Scientist: A tryptophan on one helix stands out at this site, beside a tyrosine and near strands lined with valines and acidic residues. The target is a DUF2507 domain-containing protein from Ligilactobacillus saerimneri: MHKELIEQALAHPELGSTLGYELIRDMLLPSIVGEDSNFMYWAGKKLAREIALATDEDIFSFFVAANWGELTRVKSNAHQQKFTLTGPIIALRHQNNSHTPQFLLETGFLAQTIEQQTGLVTEGVLENDTKKNNKISILIQTDPKTPTSDELSPDTTPLAFTALLHPEDK

The starting design is a 69-residue minibinder: SLRERLRRIFGSEDTILRARALRNGDEDGRIFFAVEEGGEPRLRRITVRELREKSEEAERILEEILASQ

Predicted starting complex, target first:
């Protein structure tokens, strides 16, 4: 279902709008869900279940393509991963808001994607190291002893997102 | 409120941001908390057994966590 929408969007990068993105992300959505709501974290998890990115490379490529920022893994072990989110859109969002903008959508999306890829319970938190160098730090913790819930869901076919970016490289 | 009950269990200096519980339900089941501890974000976990040892309202707390997620 969502693959066609994604393919069509990727075929028309010239239709992207920073203004349109900012109006939805930093003005409209906060006014609907409230600034103190964890709604965006859970919404990010829902989106990750629907998109179902297949690999680490797909995660990094998706963040760039969705204009969420440039994601970098800076620390990793069996229990914890630390990511930074940087780039021009992060700098712009800090300039356009008197408060640190909310990154709970990205945090929930990343945590759920990693949980789906590992099969282990994974949750995310934002670190309070905001505004320094226009860098957002996301802490992801995985419990290597706790498999995900047994809730009955159909298997979702993982999306090889990087392949959609470069169909000619086949 | 759920936040006040959880704050009493973990101490007054921690601010609880979010909680998630797994539905598998046994004593080794896990409850995860995103907390702010001394201004630092952390992910904490306890077992359902530990929750029951710390609170007579554990089942109500667990049900509320499951409903919120």
């Amino acid at each position: 279902m969502h693959k066609e929408l994604i393919e069509q969007a990727l075929a028309h990068p010239e239709l992207g709008s920073t203004l349109g993105y900012e109006l939805i992300r930093d003005m409209l959505l906060p006014s609907i869900v409230g600034e103190d709501s964890n709604f965006m974290y859970w919404a990010g998890k829902k989106l990750a279940r629907e998109i179902a990115l297949a690999t680490d490379e797909d995660i990094f490529s998706f963040f760039v393509a969705a204009n969420w920022g440039e994601l970098t893994r800076v620390k990793s072990n069996a229990h914890q991963q630390k990511f930074t989110l940087t780039g021009p859109i992060i700098a712009l969002r800090h300039q356009n808001n008197s408060h640190t903008p909310q990154f709970l959508l990205e945090t929930g999306f990343l945590a759920q994607t990693i949980e789906q890829q590992t099969g282990l319970v994974t949750e995310g938190v934002l670190e309070n190291d905001t505004k320094k160098n226009n860098k957002i730090s996301i802490l992801i913790q995985t419990d290597p002893k706790t498999p995900t819930s047994d809730e009955l869901s159909p298997d979702t076919t993982p999306l090889a997102f990087t392949a959609l970016l470069h169909p000619e490289d086949k | 409120s759920l936040r006040e009950r959880l704050r009493r269990i973990f101490g007054s200096e921690d601010t609880i941001l979010r909680a998630r519980a797994l539905r598998n339900g046994d004593e080794d089941g896990r409850i995860f908390f995103a907390v702010e501890e001394g201004g630092e974000p952390r992910l904490r976990r306890i077992t359902v057994r530990e929750l029951r040892e710390k609170s007579e309202e554990a089942e109500r707390i667990l049900e509320e966590i499951l409903a919120s997620q």

Colleague: That tryptophan is target Trp42. The binder's three strands meet the site, and its C-terminal tail reaches the tryptophan. Every structure and outcome here comes from a computer prediction rather than a measurement.

Scientist: Each step mutates the working design, the best binder so far, and is compared with it. What does p.Leu17Thr/p.Ser68Tyr do?

Colleague: It is inferior by the score. Leu17, on the binder's first strand, hydrogen-bonds through its backbone to target Asn38, while Ser68, on its third helix, only grazes target Trp42. The variant cannot be placed reliably, so neither mutation can be singled out. The starting design stays.

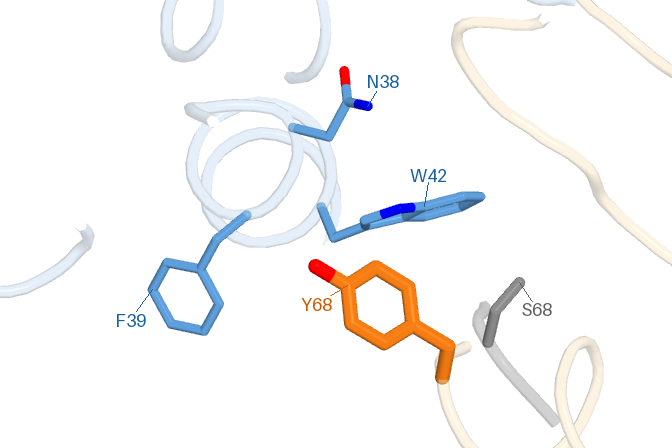
The p.Ser68Tyr site near target Asn38, Phe39 and Trp42, with the old side chain gray, the new one orange and target residues blue. The close-ups each come from a single predicted structure, whose polar contacts are dashed; only those that persist from model to model count as bonds in the text.

Scientist: What about p.Phe32His, on the second strand?

Colleague: The design is predicted to bind much more tightly. Phenylalanine rests against target Val121 and Asp143. Histidine keeps both contacts, reaches target Thr146 and hydrogen-bonds to Asp143. A flat ring with polar nitrogens plausibly suits a spot that is part greasy and part charged. The gain comes even though binder Arg45 loses its salt bridge to Asp143 and binder Arg30 now lies against the like-charged target Lys145. This becomes the working design.

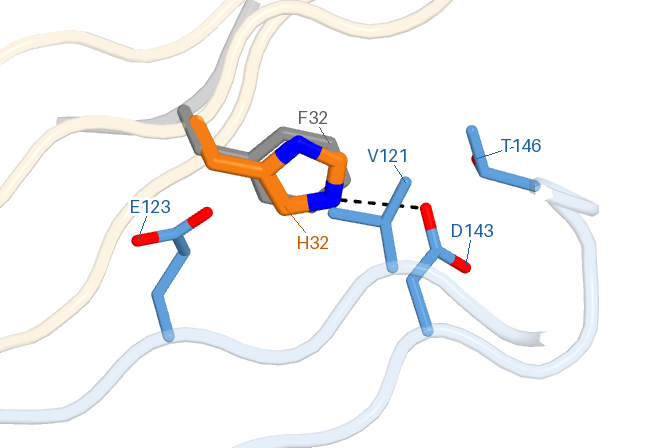
Mutation p.Phe32His with target Val121, Glu123, Asp143 and Thr146.

Scientist: And p.Leu43Ile/p.Arg45Tyr, on the third strand?

Colleague: That pair is superior by the score, and both carry forward. Isoleucine keeps leucine's packing against target Glu123, Val125 and Gln141, gives up Gly124, and adds a hydrogen bond from its backbone to Gln141. Beta-branched residues favor strands, which may help. Tyr45 loses the arginine's touch on target Asp143 and finds no lasting partner. The two contributions cannot be separated.

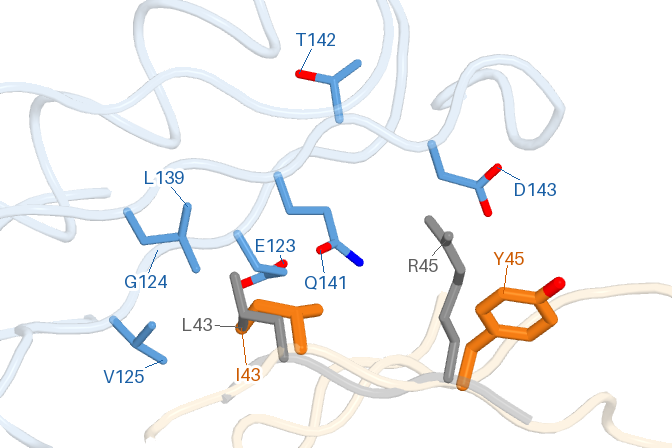
Mutations p.Leu43Ile/p.Arg45Tyr beside target Glu123, Val125, Gln141 and Asp143.

Scientist: How does p.Arg30Gly/p.Leu66Gln fare?

Colleague: Predicted binding is much weaker, with no dependable placement, so we drop it. Glycine removes the second strand's salt bridge to target Asp143 and may loosen the strand itself. Leu66 makes no lasting target contact, but a polar replacement could disturb the binder's third helix. Either might be responsible.

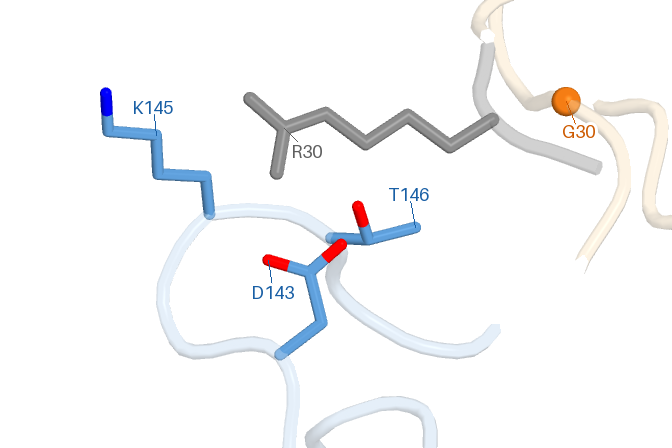
The p.Arg30Gly site with target Asp143, Lys145 and Thr146.

Scientist: What happens with p.Ala19Tyr, on the first strand?

Colleague: By the score it is inferior, and alanine stays. Both residues merely brush target Trp42, but with tyrosine, binder Arg20 stops packing against that tryptophan and binder Ser68 loses a backbone hydrogen bond to it. The larger ring may nudge its neighbors aside while gaining nothing itself.

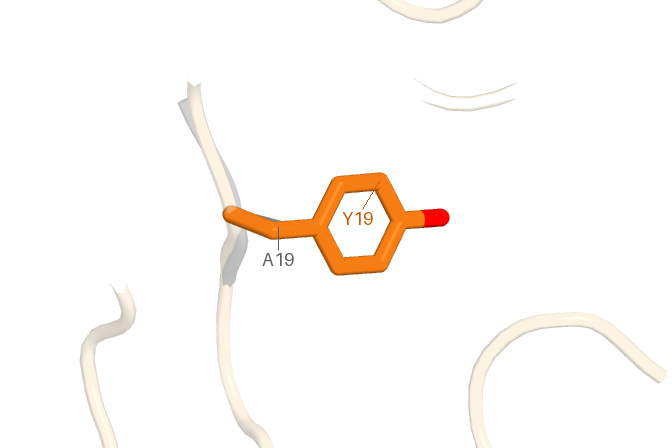
Mutation p.Ala19Tyr, with no target residue near enough to draw.

Scientist: What comes of p.Ile16Val/p.Pro41Gln/p.Ile46Met?

Colleague: The trio is predicted to bind more tightly and joins the working design. Pro41, on the binder's third strand, lies against target Val125 and Glu127. Glutamine packs against Val125 and Leu126 and hydrogen-bonds to the Leu126 backbone, something proline has no donor for. That is a plausible cause, but binder positions 16 and 46, which have no steady target contact before or after, could contribute through the fold.

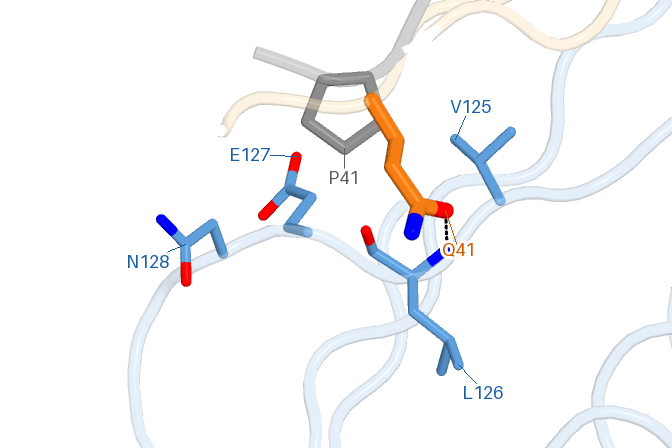
Mutation p.Pro41Gln alongside target Val125, Leu126, Glu127 and Asn128.

Scientist: What does p.Ser68Gln do?

Colleague: It is about level by the score, so serine remains. The backbone hydrogen bond to target Trp42 gives way to a glancing contact, which suggests that this bond counts for little.

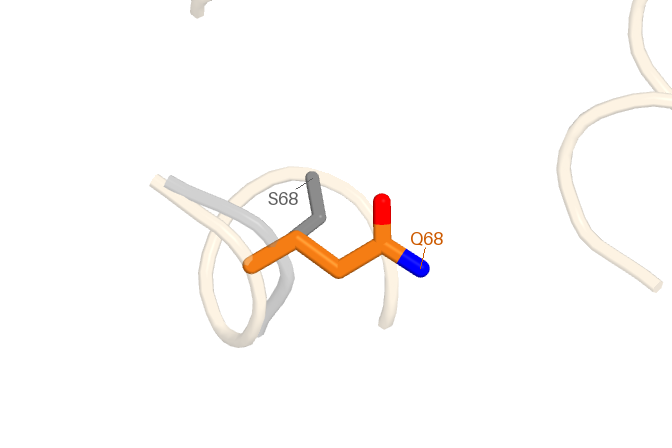
Mutation p.Ser68Gln, with no target residue within drawing range.

Scientist: And p.Arg18Phe/p.Leu22Arg?

Colleague: That variant is far inferior by the score and is set aside. Binder Arg18 lies across target Asn38, Tyr41 and Trp42 and hydrogen-bonds to the backbone of target Gly124. Phenylalanine keeps the packing but cannot make that bond. In the loop after the first strand, Leu22 covers target Val121, whereas arginine only skims the target loop from Thr146 to Ser149. Binder Ser68 also loses its bond to Trp42. The cost could come from either mutation or both.

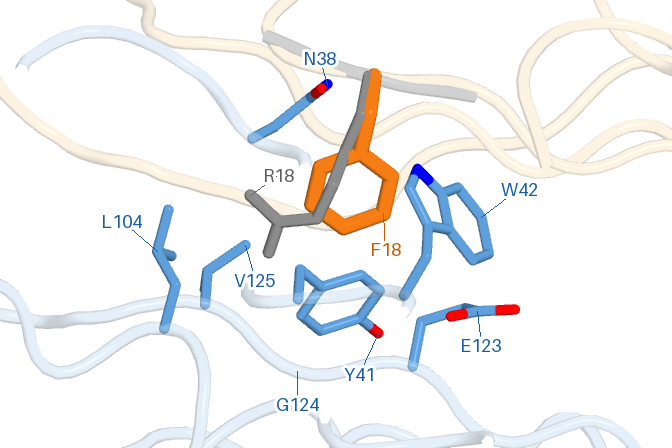
Mutation p.Arg18Phe among target Asn38, Tyr41, Trp42 and Gly124.

Scientist: What about the reversal, p.His32Phe?

Colleague: It is predicted to bind more weakly, so histidine stays. Phenylalanine now touches the same three target residues, Val121, Asp143 and Thr146, but lacks the hydrogen bond to Asp143. With the packing partners matched, that bond looks like the source of histidine's advantage.

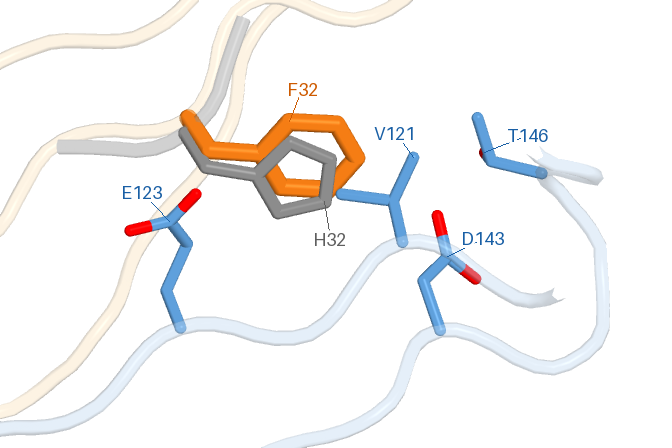
Mutation p.His32Phe with target Val121, Glu123, Asp143 and Thr146.

Scientist: How does p.Leu17Tyr/p.Ala34Val/p.Gln41Glu turn out?

Colleague: Far inferior by the score, with no trustworthy arrangement, so the working design stands. Glutamate cannot donate a hydrogen bond to the target's Leu126 backbone as glutamine can, and it brings negative charge near target Glu127. Valine adds bulk where the second strand's Ala34 grazes target Val125, and tyrosine enlarges the residue bonded to target Asn38. Any of these could matter.

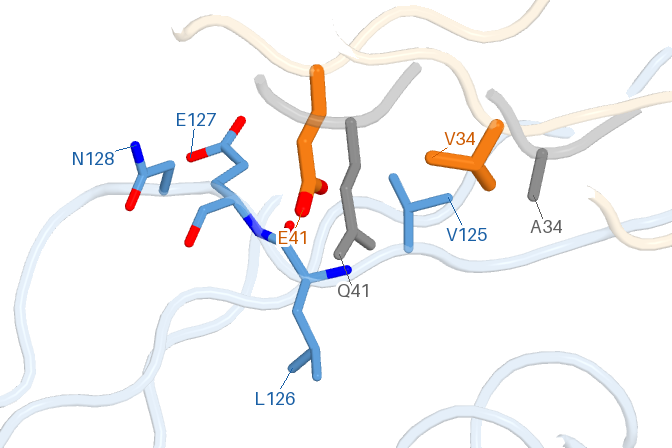
Mutations p.Gln41Glu/p.Ala34Val, laid onto the earlier design's pose, near target Val125, Leu126 and Glu127.

Scientist: And p.Leu22Ala/p.Gln69Glu?

Colleague: The prediction is much weaker binding, and neither is kept. Alanine no longer reaches target Val121, and glutamate at the binder's tip loses glutamine's packing against target Trp42. Binder Arg18 and Ser68 also lose their contacts with that tryptophan. Two separate patches are uncovered together, so their shares are unknown.

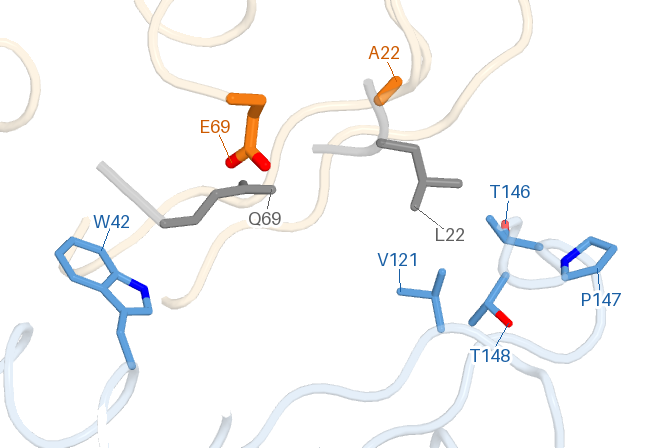
Mutations p.Leu22Ala/p.Gln69Glu with target Trp42, Val121 and Thr146.

Scientist: What follows from p.Arg18Ser/p.Arg30Trp/p.Ile43Lys?

Colleague: It is greatly inferior by the score and is discarded. No reliable complex emerges. Serine is too short to span target Tyr41 and Gly124, tryptophan cannot form a salt bridge with target Asp143, and lysine puts a charge where isoleucine meets target Val125. These are three possible causes, none isolated by this step.

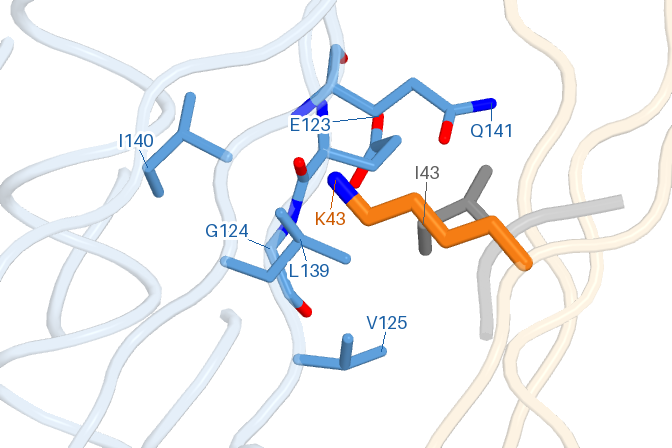
Mutation p.Ile43Lys, laid onto the earlier design's pose, near target Glu123, Val125 and Gln141.

Scientist: What does p.Leu17Trp do by itself?

Colleague: The design is predicted to bind far more weakly, and its position becomes uncertain. Leucine stays. Its bond to target Asn38 uses the backbone, so the contacts don't explain the result. The smaller threonine and larger tyrosine also appeared in inferior variants, though with other mutations. Perhaps leucine's particular shape helps seat the first strand.

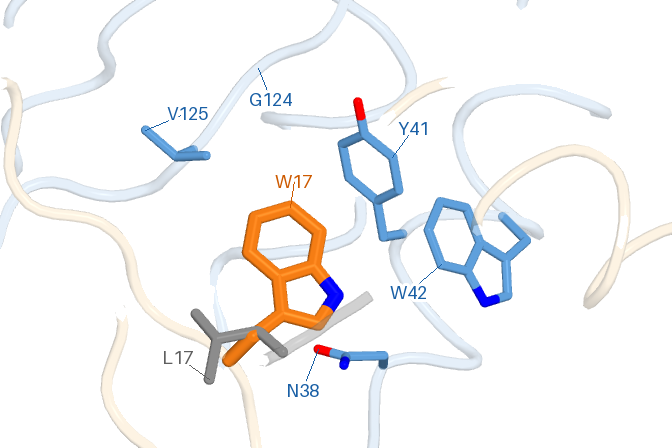
The p.Leu17Trp site near target Asn38, Tyr41 and Trp42.

Scientist: How about p.Glu27Pro, in a binder loop?

Colleague: Predicted binding is essentially unchanged, and glutamate is retained. Neither residue engages the target steadily, and the loop appears to tolerate the stiffer proline.

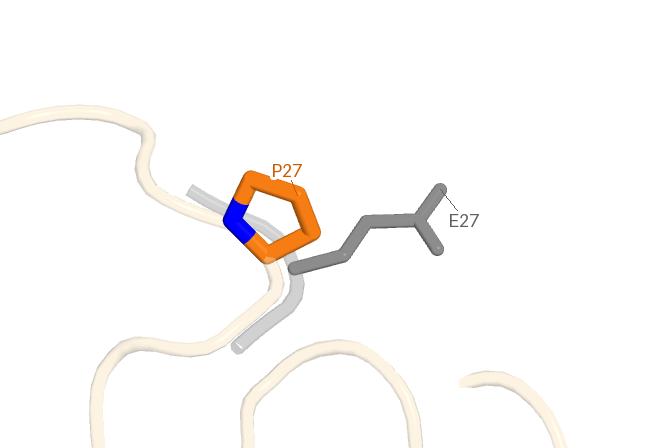
Mutation p.Glu27Pro, with no target residue close enough to show.

Scientist: And p.Ala19Val/p.Arg20Lys/p.Ile43Asn?

Colleague: By the score that is far inferior, so it goes no further, and the binder has no convincing position. Arg20, on the first strand, forms salt bridges with target Glu115 and Glu123 and packs against target Val121, despite the like charge of target Lys45 nearby. Lysine keeps the charge but may not bridge both acids as arginine's broad tip does. Asparagine also removes hydrophobic cover from target Val125, and valine adds bulk near target Trp42, so lysine alone cannot be blamed.

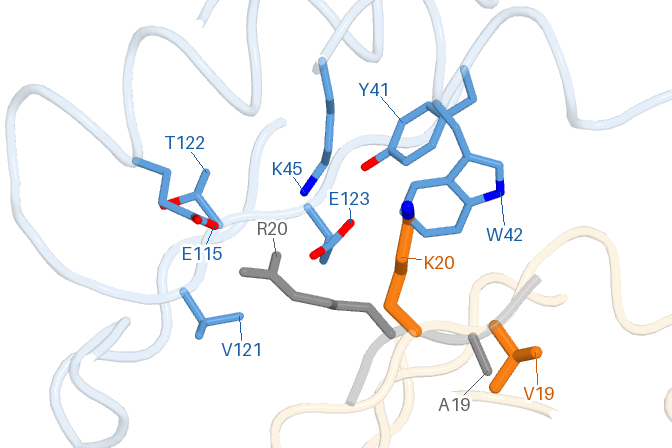
Mutations p.Arg20Lys/p.Ala19Val, laid onto the earlier design's pose, near target Trp42, Lys45, Glu115 and Glu123.

Scientist: What about p.Arg20Tyr alone?

Colleague: Much weaker binding is predicted, again without a dependable placement, and arginine stays. Tyrosine would relieve repulsion from target Lys45 but cannot form either salt bridge. Pairing with the two target glutamates seems to outweigh that repulsion.

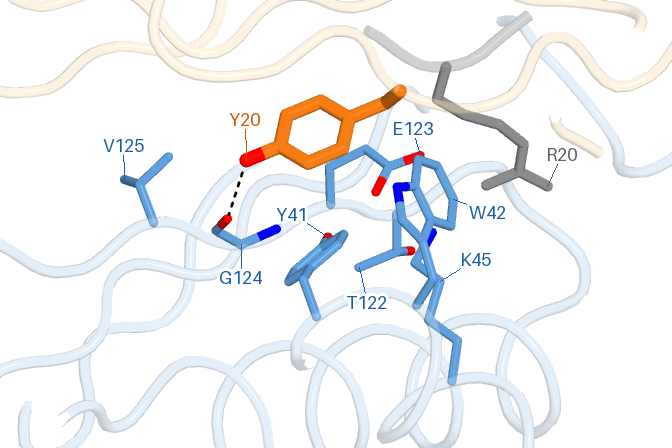
The p.Arg20Tyr site with target Tyr41, Trp42, Lys45 and Glu123.

Scientist: And in combination, as p.Arg20Tyr/p.Arg42Lys/p.Ile43Val?

Colleague: This too is far inferior by the score, with no reliable pose, and is dropped. Binder Arg42 only brushes target Val125, and valine shortens the isoleucine that packs there. Since Tyr20 alone causes a large decline, we learn little about these two conservative changes.

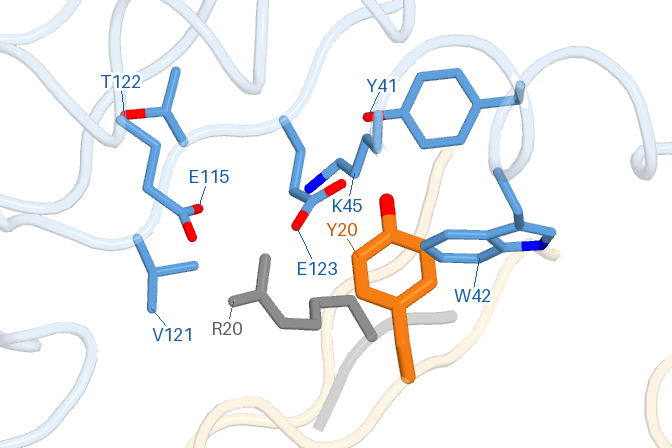
Mutation p.Arg20Tyr, laid onto the earlier design's pose, near target Lys45, Glu115 and Glu123.

Scientist: What does p.Arg18Ser do on its own?

Colleague: It is predicted to bind much more weakly, so arginine remains. Serine loses the packing against target Asn38, Tyr41 and Trp42 and the hydrogen bond to target Gly124, and the binder adopts a different pose. Together with the phenylalanine variant, this suggests the position needs both reach and a hydrogen-bond donor.

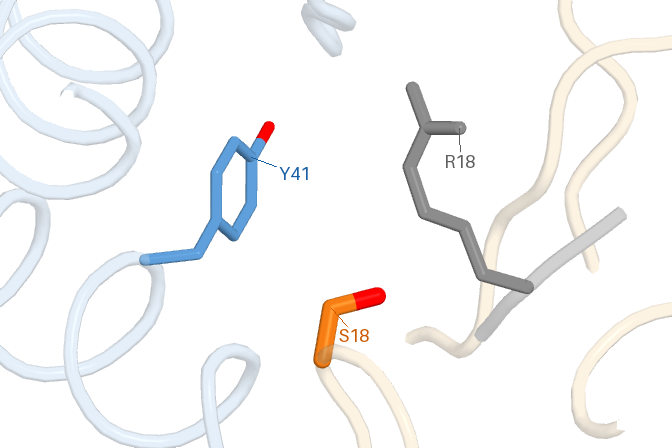
The p.Arg18Ser site near target Tyr41, with the old binder laid onto the new pose.

Scientist: How does p.Arg20Ile/p.Asn24Phe/p.Gln69Glu fare?

Colleague: It is far inferior by the score, cannot be placed with confidence and is not kept. Isoleucine cannot pair with target Glu115 and Glu123, which fits the other Arg20 replacements. But phenylalanine also replaces a loop residue that grazes target Glu151, and glutamate alters the tip resting on target Trp42, so the cause may be shared.

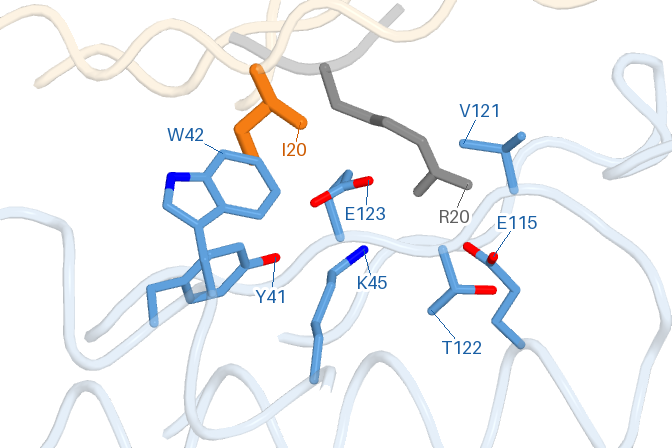
Mutation p.Arg20Ile, laid onto the earlier design's pose, near target Lys45, Glu115, Val121 and Glu123.

Scientist: Which design is best overall?

Colleague: The one carrying p.Ile16Val/p.Phe32His/p.Pro41Gln/p.Leu43Ile/p.Arg45Tyr/p.Ile46Met. It is far superior to the start by the score, and its interface is predicted with confidence. Its sequence is: SLRERLRRIFGSEDTVLRARALRNGDEDGRIHFAVEEGGEQRIRYMTVRELREKSEEAERILEEILASQ

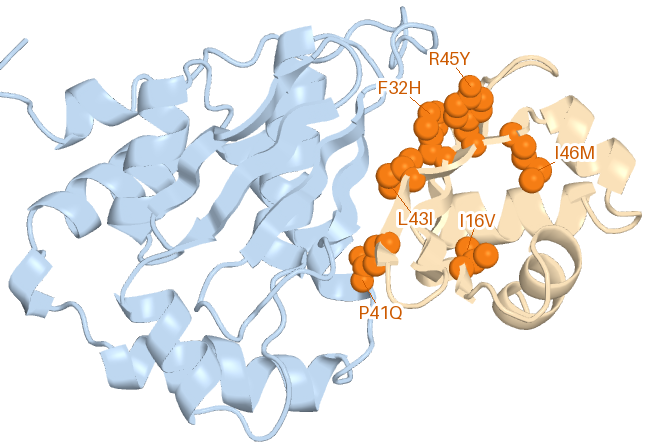
The whole final complex, with the target pale blue, the binder pale orange and the side chains that differ from the start as orange spheres.

Scientist: So what does this target want from a binder?

Colleague: The predictions favor arginine at binder position 18, lying across target Tyr41 and Trp42 and bonding to the Gly124 backbone, and another at 20, bridging target Glu115 and Glu123. At binder position 32 they favor histidine, which packs against target Val121 while hydrogen-bonding to Asp143. Leucine at 17 and a small residue at 19 also suit the binder's first strand. Single mutations support each of these choices.

With less certainty, since they changed only in groups, the predictions favor binder Leu22 against target Val121, Arg30 paired with target Asp143, Gln41 bonded to the target's Leu126 backbone, Ile43 against target Val125 and Gln69 on target Trp42. Binder positions 27 and 68 show some tolerance. What to avoid, by these predictions, is aromatic bulk at binder positions 17 and 19, loss of Arg18 or Arg20, and a purely hydrophobic ring facing target Asp143.